Q: What chemical problem does this site pose for an antibody?

A: The target, a VRR-NUC domain-containing protein from an unclassified Mesorhizobium, presents a helix and an adjoining loop where acids and arginines mingle with nonpolar side chains. A binder must cover the greasy patches without stranding charges. All structures and binding effects here are model predictions, and experiments might disagree.

Q: The target sequence is: MSEHQIQVSIISYLDRVLPSTIRAVGVSNNPRSAIAGAKEKARGMRKGFPDILLTGAFHGLLEVKQEGSYLRPEQEEWRDFLAAQQVPVAVVRSIDDVRETLTGWGVRLREAA

The starting antibody Fv is: VH: EVQLQQSGAELVKPGASVKLSCTASGFPITQLYIHWVKQRPEKGLEWIGRINGRYGVTKYDPKFQDKATITADTSSNTAYLQLSSLTSEDTAVYYCAGRTIYSGMYWGQGTTLTVSS VL: DIQMTQSPASLSASVGETVTITCRASGNLDNDVAWYQQKQGKSPQLLVYNADNLEDGVPSRFSGSGSGTQYSLKINSLQPEDFGSYYCQHQGESPITFGGGTKLEIK

This is the structural model for those sequences.
Amino acid sequence: MSEHQIQVSIISYLDRVLPSTIRAVGVSNNPRSAIAGAKEKARGMRKGFPDILLTGAFHGLLEVKQEGSYLRPEQEEWRDFLAAQQVPVAVVRSIDDVRETLTGWGVRLREAA
Amino acid sequence: EVQLQQSGAELVKPGASVKLSCTASGFPITQLYIHWVKQRPEKGLEWIGRINGRYGVTKYDPKFQDKATITADTSSNTAYLQLSSLTSEDTAVYYCAGRTIYSGMYWGQGTTLTVSS
Amino acid sequence: DIQMTQSPASLSASVGETVTITCRASGNLDNDVAWYQQKQGKSPQLLVYNADNLEDGVPSRFSGSGSGTQYSLKINSLQPEDFGSYYCQHQGESPITFGGGTKLEIK
Repeated sequence: MSEHQIQVSIISYLDRVLPSTIRAVGVSNNPRSAIAGAKEKARGMRKGFPDILLTGAFHGLLEVKQEGSYLRPEQEEWRDFLAAQQVPVAVVRSIDDVRETLTGWGVRLREAA
Repeated sequence: EVQLQQSGAELVKPGASVKLSCTASGFPITQLYIHWVKQRPEKGLEWIGRINGRYGVTKYDPKFQDKATITADTSSNTAYLQLSSLTSEDTAVYYCAGRTIYSGMYWGQGTTLTVSS
Repeated sequence: DIQMTQSPASLSASVGETVTITCRASGNLDNDVAWYQQKQGKSPQLLVYNADNLEDGVPSRFSGSGSGTQYSLKINSLQPEDFGSYYCQHQGESPITFGGGTKLEIK
């Protein structure tokens, strides 16, 4: 399953299970070309920033990876920066990973009742 | 260009602790990841862990999680590797290696650690 | 974790020969591969980074290539000073992995 397909399934899951006080937002962090990348960078896109922002009553970030892949240097740098600021960040490879992560962060999921 | 100077050889008894140093020049340590690597002839190069010099965030190979502690002092531009509860298995050459985000590693000269009764 | 399988483990060659050392990764690396030379009693020295970028001061007889999971270091026209050990390295997230090494010996 591609990272795109994994992320689509995760967003769909989050839309179903997050309480109304928390929203998930996909973040564009991979330009399609050098020209598109220069324009997006000028508008504030940051290479390596995590893929999904959770915001509202809880703030945290999810990095989506396929099984067997690794964090690129830019992603590792972002993870180290965010960890130093005590911002919750997790790497997720499946919906099960997302559920375990949210539970560990203390996020109450709607389907838990 | 990154240059790394490591501390001198150590001869220590089992059960002791040792702290090895790695001083960077040519770059502020705040622009480097400093890695520590163990080498024994039969094991090749074994990665121990690293520290992000800017943020102080560390990561370790699980095999070394309870053995090694990596720290950095930005004022002296020096990283440290502390090894605890030494045994004969800790006898090796220890390298520090520095890199920026996009570079390969530039290695120090190595520190020989001998753990002997 | 990405594992690096390096081959051959040892290689005998004569001065003037051309040799190739290979490194296979357990997953795609997007060219995040470095190559190091280690002479006996010395620390490793960087030869190639990002798969095919030759470090300044390294002779042009060294070259790196590859993509995906397969990477190679080629040494054209071996010189006496080229004998020693060679390691590939995954440049990505920790834990960092090295190939098992290749000892290049004079025939």

How are positions named?

A: HC and LC mark the heavy and light chains, each numbered sequentially. Every mutant is built on the baseline, the best design so far. That is initially the starting Fv, which has no reliably predicted binding position.

Q: What is the verdict on HC Y102F with LC G92R: tighter, looser or the same?

A: Looser, by prediction. CDR-H3 loses a hydroxyl, and CDR-L3 trades flexible glycine for a long cation. Neither design docks convincingly, so contacts cannot explain the loss.

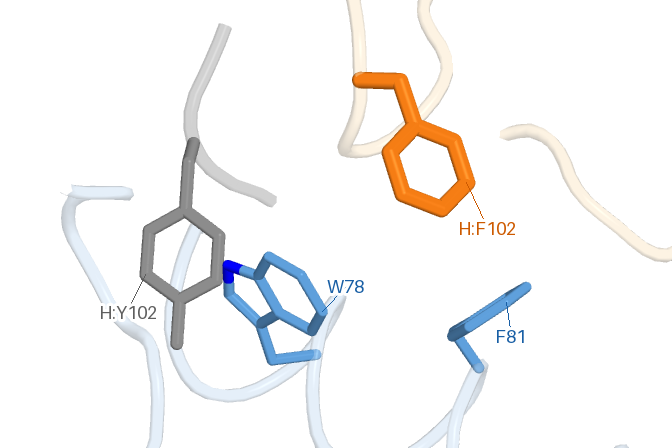
HC Y102F near target W78 and F81, with the old binder overlaid on the new pose, the old side chain gray, the new orange and the target blue. These views use one predicted model apiece and draw its polar contacts as dashes; only those that persist from model to model count as bonds in the text.

Q: After LC D32E and LC S94G, does binding go down?

A: Yes, it is predicted to fall. The CDR-L1 acid grows longer and CDR-L3 loses a hydroxyl, with the docking still uncertain.

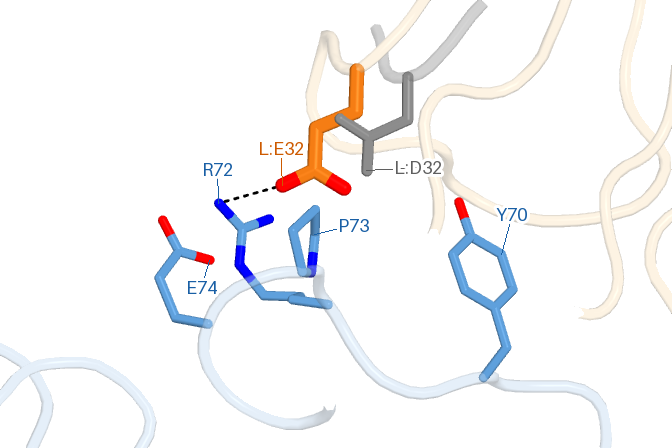
LC D32E beside target Y70, R72, P73 and E74.

Q: Gain, loss or no change from HC N52D with LC L29P?

A: A predicted loss. CDR-H2 acquires a negative charge, and proline restricts the CDR-L1 backbone. No dependable interface shows which matters.

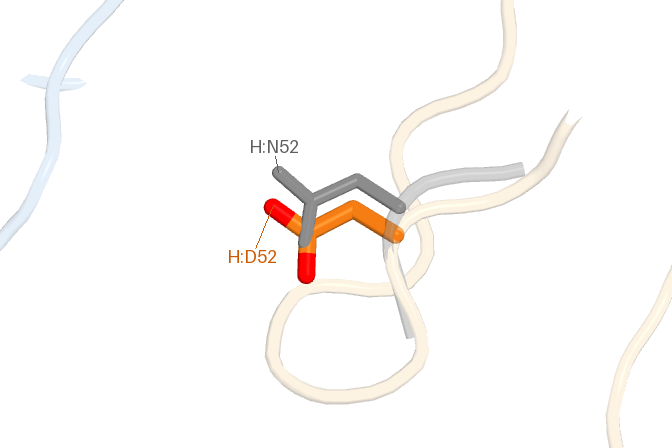
HC N52D, with the old binder overlaid on the new pose and no target residue close enough to draw.

Q: How do HC R50H and HC N52A affect binding strength?

A: Computed strength decreases. CDR-H2 gives up a full positive charge and an amide, both potential partners for acids, though the placement is too doubtful to confirm that explanation.

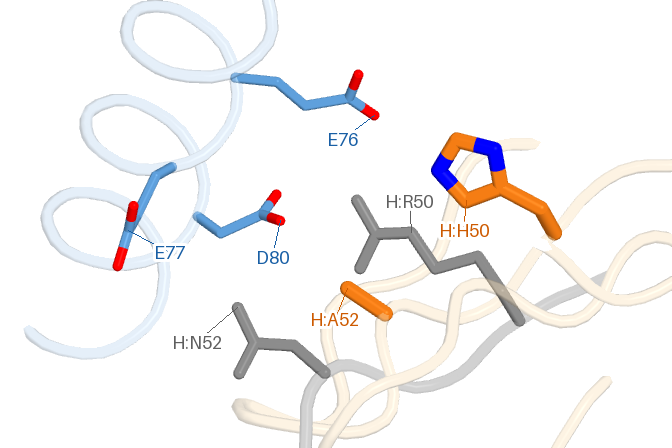
HC R50H and HC N52A near target E76, E77 and D80.

Q: Is HC N52K with LC D30Q tighter, looser or the same?

A: Looser in the model. Adding a CDR-H2 cation and neutralizing a CDR-L1 acid makes the binder more positive without settling it on the target.

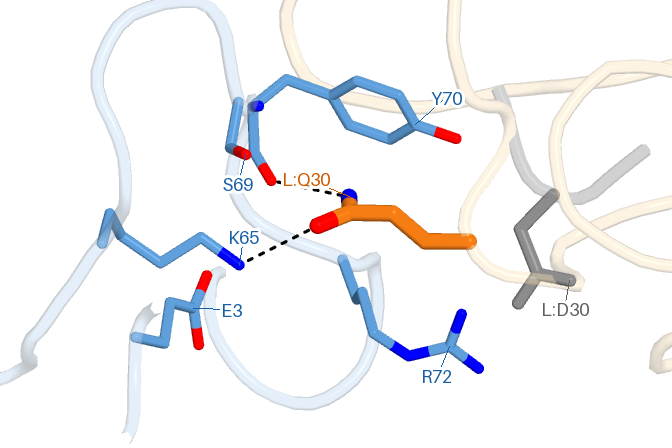
LC D30Q near target K65, S69, Y70 and R72.

Q: Does binding drop with HC I101Y and LC G92V?

A: Yes, a drop is predicted. CDR-H3 and CDR-L3 both gain bulk, but no trustworthy contacts emerge to explain it.

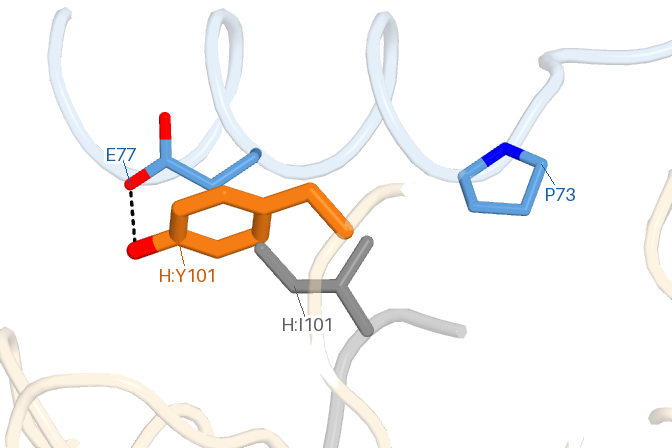
HC I101Y beside target P73 and E77.

Q: Do LC N28L and LC G92Y bring a gain, a loss or no change?

A: A computed loss. CDR-L1 and CDR-L3 gain nonpolar surface, yet the docking stays unresolved. Arginine, valine and tyrosine at LC 92 have all fared worse, so glycine may suit that loop, although each came with another substitution.

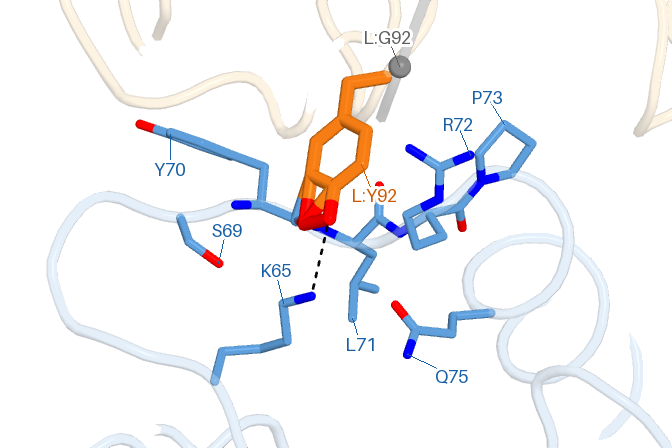
LC G92Y near target Y70, L71, R72 and P73.

Q: What is the impact of HC Y33F with HC R50Y?

A: Predicted binding weakens. CDR-H1 loses a hydrogen-bonding hydroxyl and CDR-H2 loses a cation, again without a credible pose. The starting Fv remains the baseline.

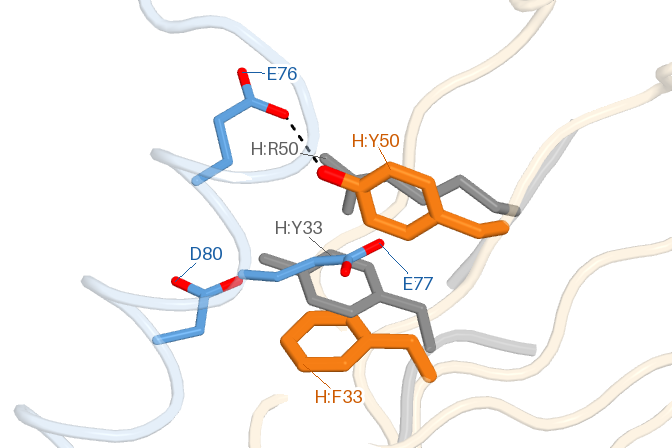
HC Y33F and HC R50Y near target E76, E77 and D80, with the old binder overlaid on the new pose.

Q: Tighter, looser or the same for HC V57I with LC D32Y?

A: Tighter, by prediction, and a defined interface appears. HC I57 in CDR-H2 rests against target D80, A83 and A84, while LC Y32 in CDR-L1 lies against target P73. Isoleucine's extra carbon plausibly helps cover the small alanines, and an aromatic ring suits proline better than an acid does. Their separate contributions are unknown, and both enter the baseline.

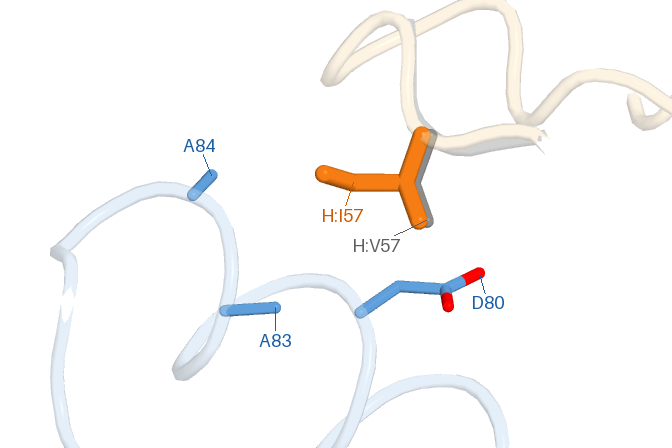
HC V57I against target D80, A83 and A84.

Q: Does binding go down after HC R99Y and LC G27Y?

A: Yes, steeply in the prediction. In the baseline, HC R99 in CDR-H3 forms a salt bridge with target E76, and LC G27 in CDR-L1 grazes target G68 and Y70. The mutant no longer docks reliably. Tyrosine cannot replace the charge pair and may crowd the loop where glycine fits, so either substitution could be responsible.

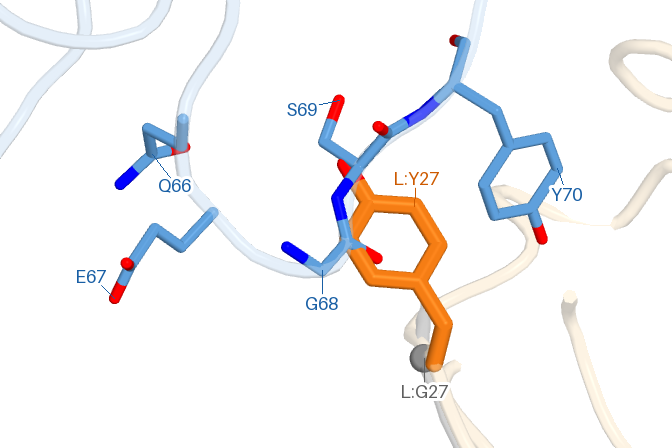
LC G27Y near target E67, G68, S69 and Y70, with the mutant overlaid on the baseline pose.

Q: Gain, loss or no change from HC Y55G with LC E93D?

A: A large predicted loss, and the pose becomes uncertain. Baseline HC Y55 in CDR-H2 covers target D80, F81 and A84. LC E93 in CDR-L3 leans on target Y70 and L71, hydrogen-bonds to the L71 backbone and pairs with target R79. Glycine removes the covering ring, and the shorter aspartate may fall short of those partners. The two effects cannot be separated.

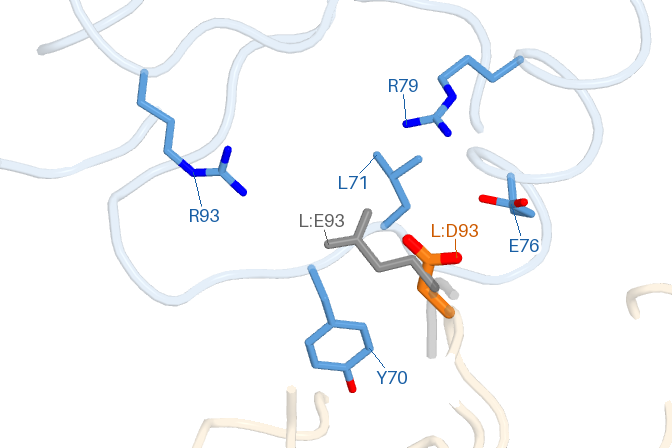
LC E93D near target Y70, L71, E76 and R79.

Q: What do HC K59R and LC E93I do to binding strength?

A: Predicted strength increases, and both join the baseline. HC K59 in CDR-H2 sits near the like charge of target R79. Arginine keeps that proximity but also lies against R79 and forms a salt bridge with target D80. LC I93 gives up glutamate's contacts and nestles against target P73 and E76, plausibly helped by having no charge beside that acid.

Elsewhere, HC Y102 gains a hydrogen bond to target E74, and LC D30 gains one to target Y70. HC R50 approaches target R79, LC L29 loses its packing against target Y70, and the bridge from HC R99 to target E76 disappears. Neither that bridge nor an acid at LC 93 therefore seems essential.

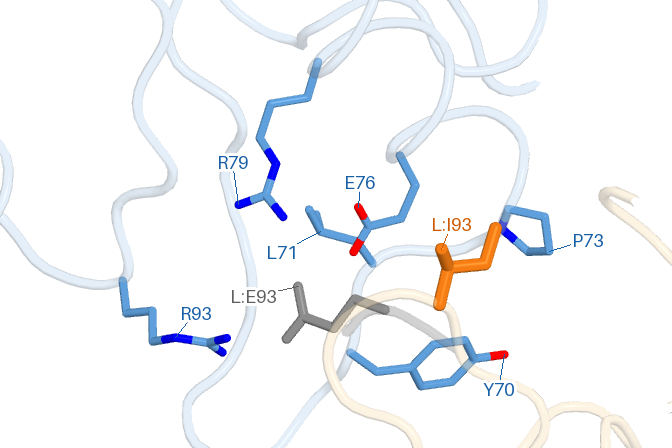
LC E93I among target Y70, L71, P73, E76 and R79.

Q: What is the verdict on HC Y33R with LC D30S?

A: Much looser, by prediction. In CDR-H1, the hydrogen bond from HC Y33 to target E77 becomes a salt bridge, while in CDR-L1, LC S30 loses aspartate's hydrogen bond to target Y70. LC I93 shifts from target P73 toward L71, HC Y102 stops pressing on target E74, and HC R50 moves away from target R79. The new charge pair apparently cannot offset a disturbed fit, and the baseline stands.

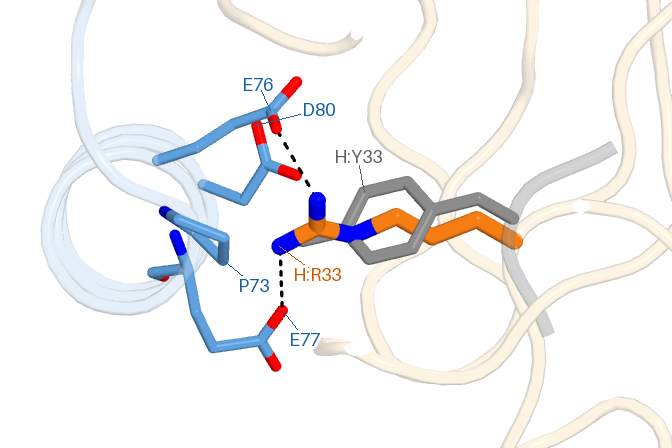
HC Y33R near target P73, E76, E77 and D80.

Q: Does binding fall with HC I101L and LC L29P?

A: No, it is predicted to rise, and both are carried forward. Leucine in CDR-H3 touches target P73 and E77 just as isoleucine does, and proline in CDR-L1 preserves the backbone hydrogen bond to target Y70. LC D30 now lies against target Y70 as LC Y32 leaves it.

These contacts explain little, though a better leucine fit or a stiffer loop could contribute. LC L29P also appears in the weaker mutant with HC N52D, so its value may depend on context.

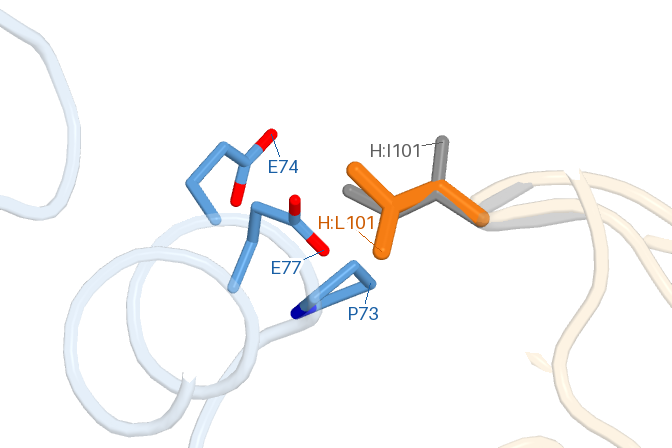
HC I101L beside target P73, E74 and E77.

Q: Gain, loss or no change from HC Y102D with LC N31G?

A: Essentially no predicted change, so the baseline stays. Aspartate in CDR-H3 loses tyrosine's contact with target P73 and its hydrogen bond to target E74. LC 31 in CDR-L1 has no lasting target contact in either form. HC R59 gains a salt bridge with target E76, perhaps compensating, while LC D30 loses its packing against target Y70.

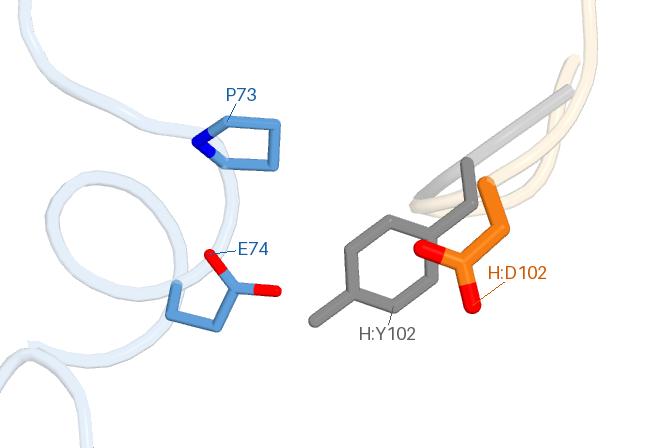
HC Y102D near target P73 and E74.

Q: Which design comes out best overall?

A: The one carrying HC V57I, K59R and I101L with LC L29P, D32Y and E93I. Its predicted binding is far better than the start's, with moderate confidence in the interface.

Its sequence is: VH: EVQLQQSGAELVKPGASVKLSCTASGFPITQLYIHWVKQRPEKGLEWIGRINGRYGITRYDPKFQDKATITADTSSNTAYLQLSSLTSEDTAVYYCAGRTLYSGMYWGQGTTLTVSS VL: DIQMTQSPASLSASVGETVTITCRASGNPDNYVAWYQQKQGKSPQLLVYNADNLEDGVPSRFSGSGSGTQYSLKINSLQPEDFGSYYCQHQGISPITFGGGTKLEIK

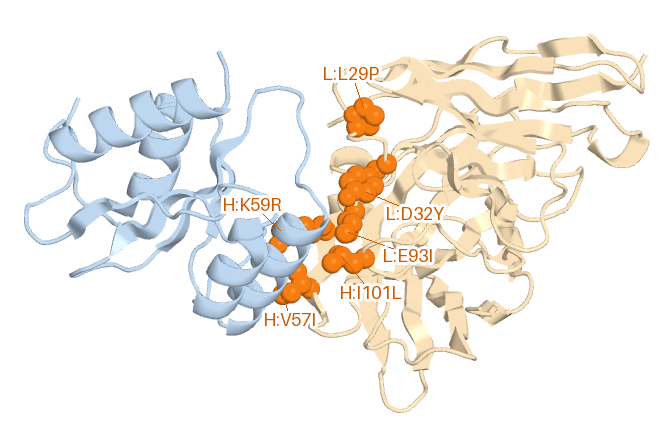
The final complex, with the target pale blue, the binder pale orange and side chains differing from the start as orange spheres.

Q: What does this target want from a binder?

A: The predictions favor nonpolar cover at both ends of the helix: LC Y32, LC I93 and HC L101 around target P73, and HC Y55 and I57 over the patch formed by target F81, A83 and A84.

Between them, the acids take cations and hydrogen-bond donors. HC R50 pairs with target E76 and D80, and HC R59 with D80, despite target R79 nearby. HC Y33 and N52 bond to target E77, and LC S94 to target E76. On the loop, LC I2, P29, D30 and H90 surround target Y70, with LC D30 also bridging to target R72.

The predictions discourage removing the HC Y55 ring or the LC D30 acid, replacing HC Y33, R50 or N52, and enlarging LC G27 or G92, although all that evidence comes from paired substitutions. HC Y102 appears more replaceable. Overall, they favor preserving the fit over adding a salt bridge that comes at its expense.